Engineer: The site on GSK3-beta interaction protein is a largely greasy helical surface bordered by charged side chains. How does a minibinder cover the grease while accommodating the charges?

The target sequence is: MEVDCKPEDLSKCSYDERCVELGEVKDMRLEAEAVVNDVLFAVSDMHVSHNLSSGLDVAYINVETREGNRYCLELTEAGLKVVGHTFDKVNDGLSSQYHETVYSLLDSLSPGYREAFGNALLQRLERLKQNGQ

The starting binder is: SIVEEFLEKLFEVFKKGNYGILEEIVDIIEEFENILSKEEKEELIEILKVIVKDQSYNTRVIIKAVIKFLQ

Backbone model:
């Protein structure tokens, strides 16, 4: 069904979210890609779901931790939460809490993530120390 | 003070980051590593040792790494 609202009406050219898709427009699909890129080094697999319906308000992320556990995550402006225990599947009966950050969520799910993140930080700090000597 | 400025920047990252947190922390440390005196580093270490006890696991990992780096 076509959208009959008139967001592209010429009388509203002072503001048009579709004209500035690279700027301040919140697109949860883009946020999800950034989240994946930030922590991919610390998990076995992670990618934005294309099989679940996503948009500007919500995106879904599949993750397999280093322990081999699989989760489907929901990302909204409220944060991230586990919505399933298989890729590309939402369990409507699952009760889980939002985490404000992917770091908090993965920290709660994966000892392997915790070790990988800490090691990466220490390694980068040690390189700074060598360069600052 | 430089100690207060460092702490403020570090904890702003803890509050905001959904991504890029590792790179931001490294950037902050790089900015401050050569301007902190020995006494300021010692002050930072003592402050961080007190506050680490009340932090989430991931924040504790970061704080412990910063303490190790300053030593």
């Amino acid at each position: 069904m076509e959208v009959d609202c008139k967001p592209e009406d010429l009388s509203k050219c002072s503001y048009d979210e579709r004209c500035v898709e690279l700027g301040e427009v919140k697109d949860m699909r883009l946020e999800a890609e950034a989240v994946v890129n930030d922590v991919l080094f610390a998990v076995s697999d992670m990618h934005v779901s294309h099989n679940l319906s996503s948009g500007l308000d919500v995106a879904y992320i599949n993750v397999e931790t280093r322990e081999g556990n699989r989760y489907c995550l929901e990302l909204t402006e409220a944060g991230l939460k586990v919505v399933g225990h298989t890729f590309d599947k939402v369990n409507d009966g699952l009760s889980s809490q939002y985490h404000e950050t992917v770091y908090s969520l993965l920290d709660s799910l994966s000892p392997g993530y915790r070790e990988a993140f800490g090691n990466a930080l220490l390694q980068r700090l040690e390189r700074l120390k060598q360069n600052g000597q | 003070s430089i100690v207060e400025e460092f702490l403020e920047k570090l904890f702003e990252v803890f509050k905001k980051g959904n991504y890029g947190i590792l790179e931001e922390i490294v950037d902050i440390i790089e900015e401050f590593e050569n301007i902190l005196s020995k006494e300021e580093k010692e002050e930072l270490i003592e402050i961080l040792k007190v506050i680490v006890k009340d932090q989430s696991y991931n924040t504790r990992v970061i704080i412990k790494a910063v303490i190790k780096f300053l030593q």

Analyst: Mainly with its second and fourth helices and the loop before the second. All structures and binding outcomes here are computed, not measured.

Engineer: The first mutant combines Y19H and Y57P. Loop residue Y19 touches target E31, A34, V35, D38 and Y103; Y57, opening helix 4, touches target D107 and R114. Is the target predicted to be bound more firmly?

Analyst: Yes, more firmly, and this becomes the parent sequence. H19 keeps a hydrogen bond to target E31 but lets go of D38 and Y103, while P57 keeps both partners. Proline may suit the helix's first turn, though neither change is isolated.

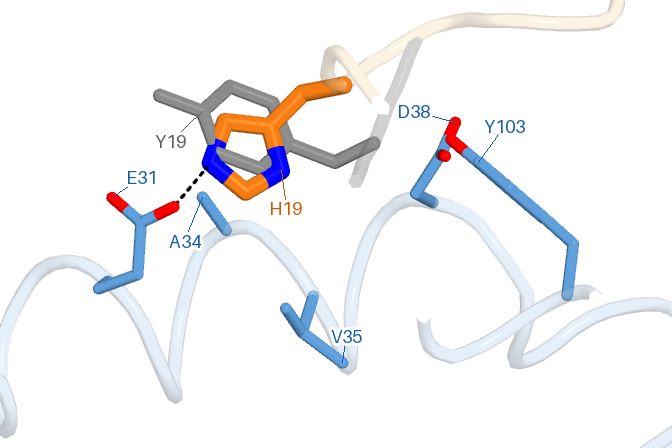
Y19H beside target E31, A34, V35, D38 and Y103, with the old side chain gray, the new one orange and target residues blue. Only one of the repeated predictions is pictured each time, with dashes for its possible hydrogen bonds; only those that persist from model to model count as bonds in the text.

Engineer: Is I29V, where helix 2 rests on target L125, a predicted upgrade?

Analyst: Yes, an upgrade, so it stays. Valine still meets L125, and binder L22 and V26 gain target R124 and L128, respectively. The smaller side chain may let the helix settle differently.

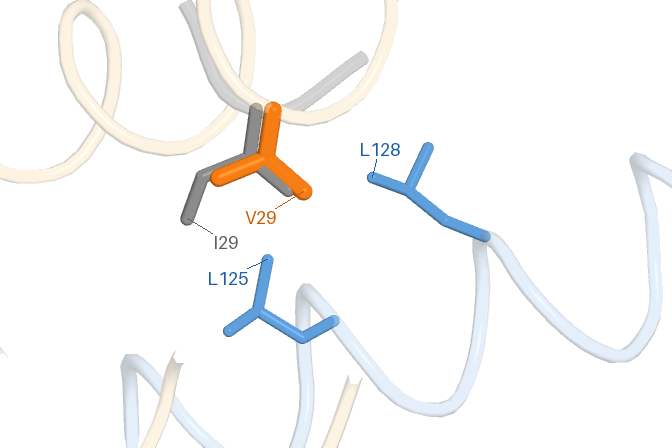
I29V with target L125 and L128.

Engineer: L22, in helix 2, lies against target F41, F117, A120 and R124. How does L22I affect modelled recognition?

Analyst: Recognition suffers. The binder sits differently, and I22 has no lasting contact. Isoleucine branches nearer the backbone, which probably fits this spot poorly.

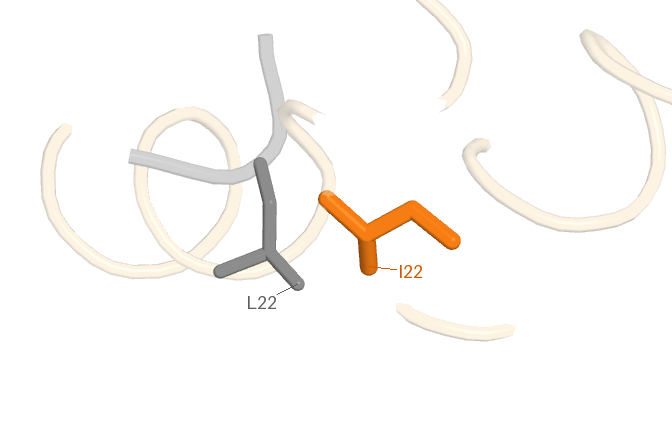
L22I with the binders overlaid and no target residue near enough to draw.

Engineer: In helix 4, A65 touches target L121 and L122, and F69 touches L125, L128 and K129. Do A65I and F69D give a firmer predicted hold?

Analyst: No, a far weaker one, with no reliable placement of the binder. A charge against leucines could be costly, or isoleucine could be too bulky.

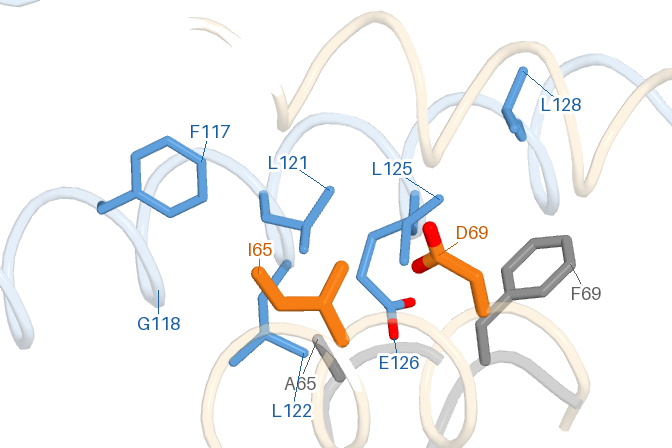
A65I and F69D laid onto the parent's pose, near target L121, L122, L125 and L128.

Engineer: N58, in helix 4, touches only target D107. Is N58H an upgrade in the predictions?

Analyst: Yes, a large one, and it joins the parent sequence. H58 reaches target Y103, D107, Y113 and F117, hydrogen bonding to Y113 and, through a backbone contact, to D107. Its ring probably fills an aromatic corner that asparagine leaves open.

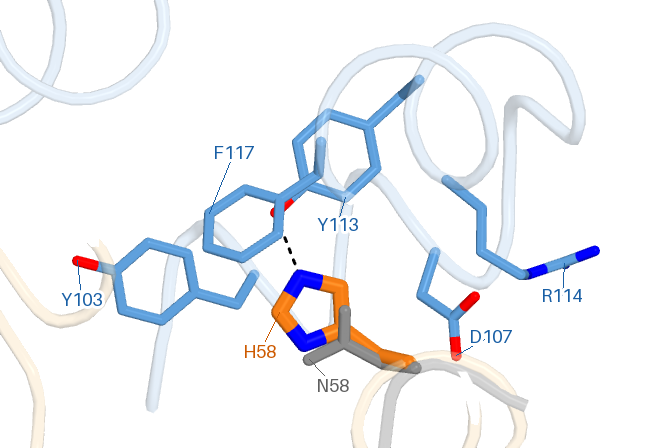
N58H among target Y103, D107, Y113 and F117.

Engineer: In this new parent sequence, L22 also touches target L121. What does L22I do to predicted recognition here?

Analyst: Recognition suffers badly. The binder shifts, and I22 keeps target F41, F117 and L121 but loses A120 and R124. Shape seems to matter, since the two residues are isomers.

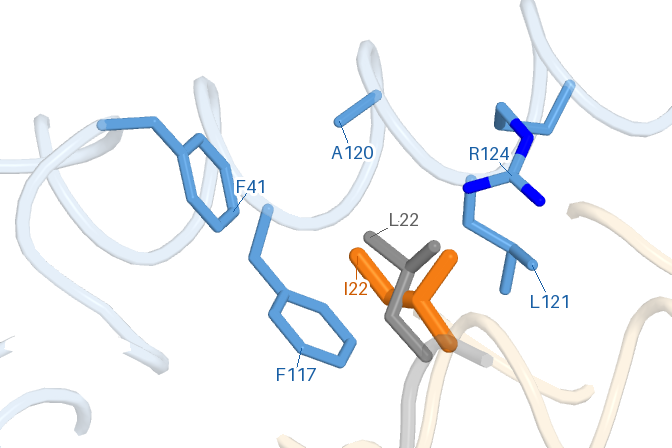
L22I with target F41, F117, A120, L121 and R124.

Engineer: Next come E33T and I62A. E33, in helix 2, grazes target L128 and G132; I62, in helix 4, sits on F117 and L121. Is binding expected to be firmer?

Analyst: No, much less firm. The binder takes another position, and neither new residue holds a contact. Losing I62's hydrophobic bulk is the likelier cause, though it is not tested alone.

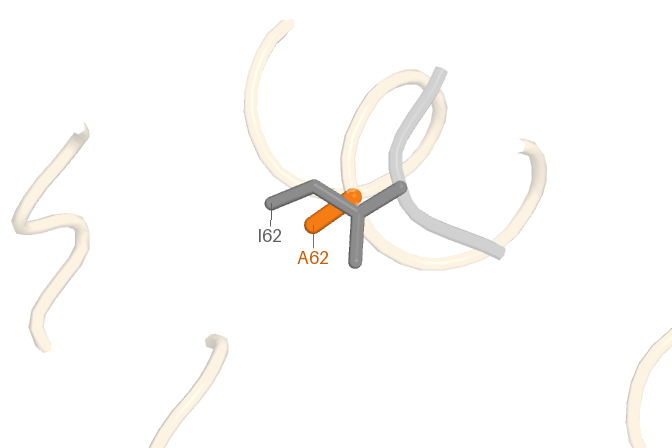
I62A with the binders overlaid and no target residue within drawing range.

Engineer: I25, in helix 2, touches target L121, and F69 lies on L125 and K129. Is I25L with F69M a predicted upgrade?

Analyst: No, a downgrade. Yet L25 adds target F117, and M69 adds L128 and a backbone hydrogen bond with K129. The contacts do not explain the loss.

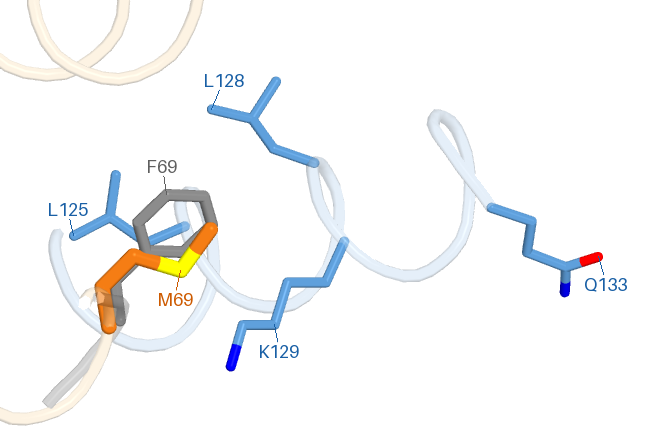
F69M beside target L125, L128 and K129.

Engineer: I21, opening helix 2, rests on target Y103 and F117, and H58 occupies the aromatic corner. How do I21L and H58F affect computed recognition?

Analyst: It looks essentially the same, so the parent sequence stands. L21 keeps its contacts, and F58 touches the same residues as histidine without the hydrogen bonds. Ring packing may be what counts, unless the changes offset each other.

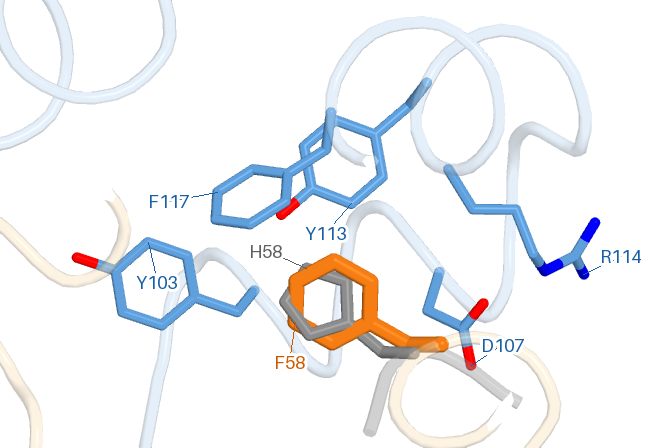
H58F among target Y103, D107, Y113 and F117.

Engineer: P57 now leans on target R114. Does P57R bind more firmly in the model?

Analyst: No, less firmly. R57 forms a salt bridge with target D107 but brings positive charge close to R114, and binder H58 loses its backbone hydrogen bond with D107. Repulsion and the loss of proline's rigidity may outweigh the bridge.

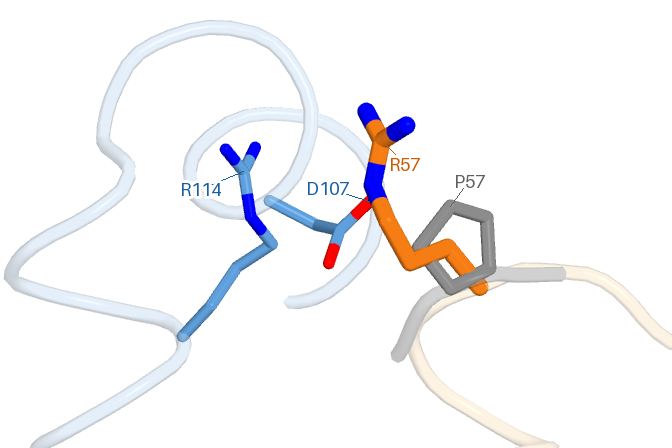
P57R between target D107 and R114.

Engineer: Is P57R a predicted upgrade alongside V29I? P57 touches target R114, and V29 touches L125 and L128.

Analyst: No, a steep downgrade. R57 meets the same mixed charges, and I29 touches only L125. The larger drop fits the earlier preference for valine.

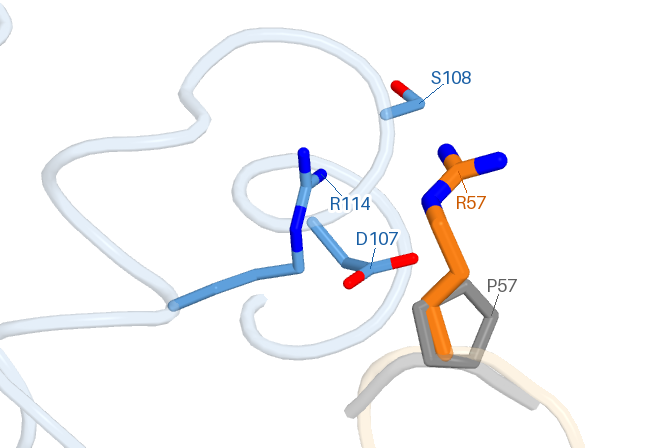
P57R with target D107, S108 and R114.

Engineer: E30, in helix 2, touches target L128. What is the effect of E30D on modelled recognition?

Analyst: Essentially none, and E30 stays. Aspartate still reaches L128, so the extra length appears unnecessary.

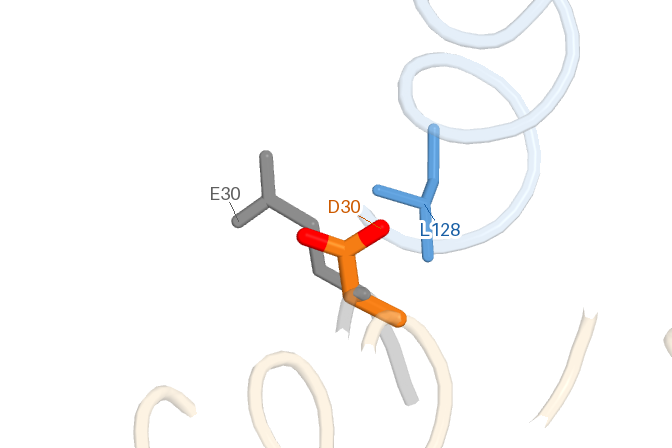
E30D next to target L128.

Engineer: I21 touches target Y103 and F117, and V26, in helix 2, touches R124. Do I21V and V26I tighten the predicted grip?

Analyst: No, they loosen it greatly. V21 keeps its partners and I26 adds target L121 and L125, but binder H58 loses its hydrogen bond to Y113. Underfilling at 21 or crowding at 26 could be responsible.

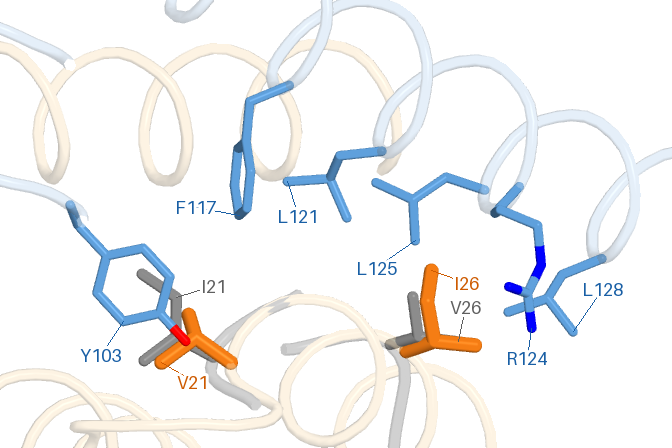
I21V and V26I with target Y103, F117, L121, R124 and L125.

Engineer: L22 sits in its patch around target F41 and F117, and E33 skims L128 and G132. Is L22I with E33V a computed upgrade?

Analyst: No, a severe downgrade. The binder lies differently, with neither new residue in steady contact. L22I alone already does comparable harm, so this says little about E33V.

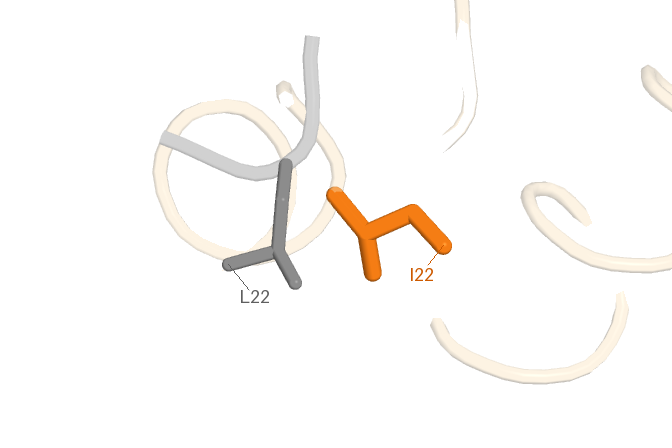
L22I in overlaid binders, with no target residue close enough to show.

Engineer: H19 only brushes target D38 and Y103, while A65 touches L121 and L122. How do H19F and A65V affect predicted recognition?

Analyst: Recognition improves, and both enter the parent sequence. F19 lies on target A34 and D38, and V65 adds G118. Glycine probably leaves room for valine, though the gain could come from either change.

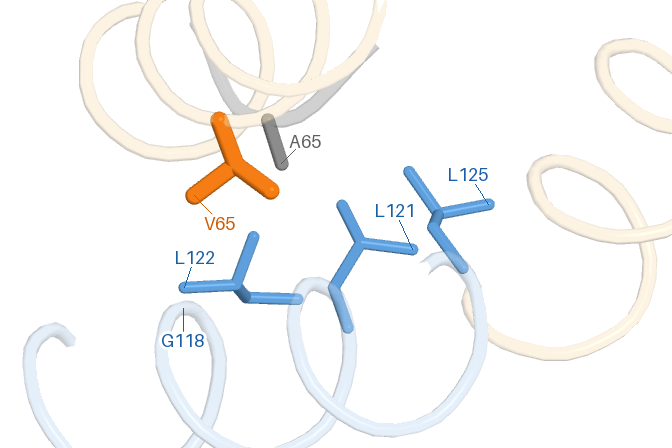
A65V with target G118, L121, L122 and L125.

Engineer: Loop residue S56 grazes target D107, and P57 touches R114. With S56G and P57M, is the target expected to be held more firmly?

Analyst: No, far less firmly. G56 has no lasting contact, while M57 still touches R114. Both changes add flexibility, which may unsettle the start of helix 4.

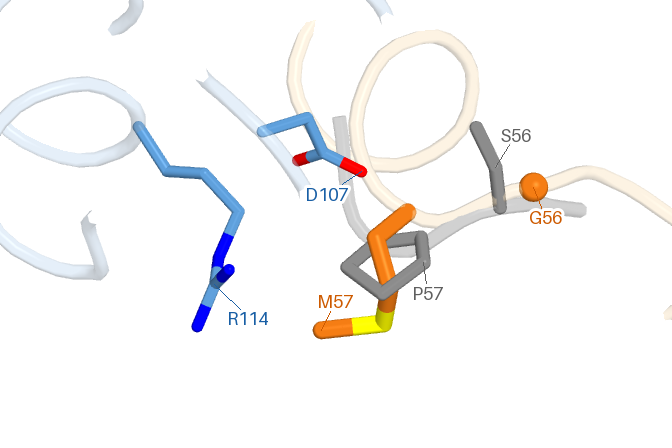
S56G and P57M near target D107 and R114.

Engineer: Loop residue G20 makes backbone hydrogen bonds with target D38 and Y103, and binder N34, in helix 2, has no steady partner. Is G20K with N34Q a predicted upgrade?

Analyst: No, more of a sidegrade, so neither is kept. K20 preserves both bonds, presumably because they need no particular side chain, and Q34 still has no steady partner.

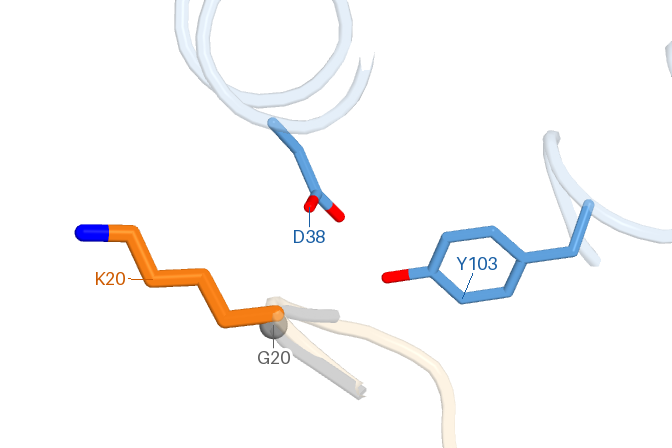
G20K beside target D38 and Y103.

Engineer: Which design comes out best overall?

Analyst: The one carrying Y19F, I29V, Y57P, N58H and A65V, predicted to bind far better than the start, with a confidently modelled interface.

Its sequence is: SIVEEFLEKLFEVFKKGNFGILEEIVDIVEEFENILSKEEKEELIEILKVIVKDQSPHTRVIIKVVIKFLQ

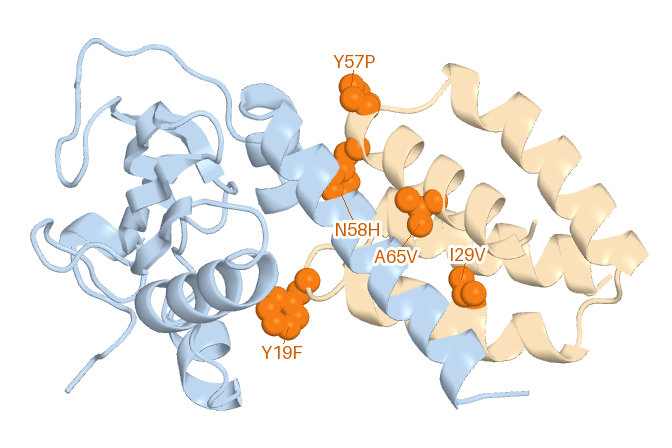
The final complex, with the target pale blue, the binder pale orange and side chains that differ from the start as orange spheres.

Engineer: What does this target want from a binder?

Analyst: The predictions favor closely fitted hydrophobic side chains along target F117, L121 and L125: on the binder, leucine at 22, valine at 29 and, on evidence from paired changes, isoleucine at 62, valine at 65 and phenylalanine at 69. They favor a ring at binder 58 against target Y103, Y113 and F117, with proline before it. At the edges, binder F19 covers target A34, positions 20 and 21 make backbone hydrogen bonds, and E23 pairs with target R124.

They disfavor isoleucine at binder 22 and arginine at 57. Less certainly, they argue against shrinking 62, putting a charge at 69 or loosening 56 and 57. Extra contacts alone do not promise better predicted binding.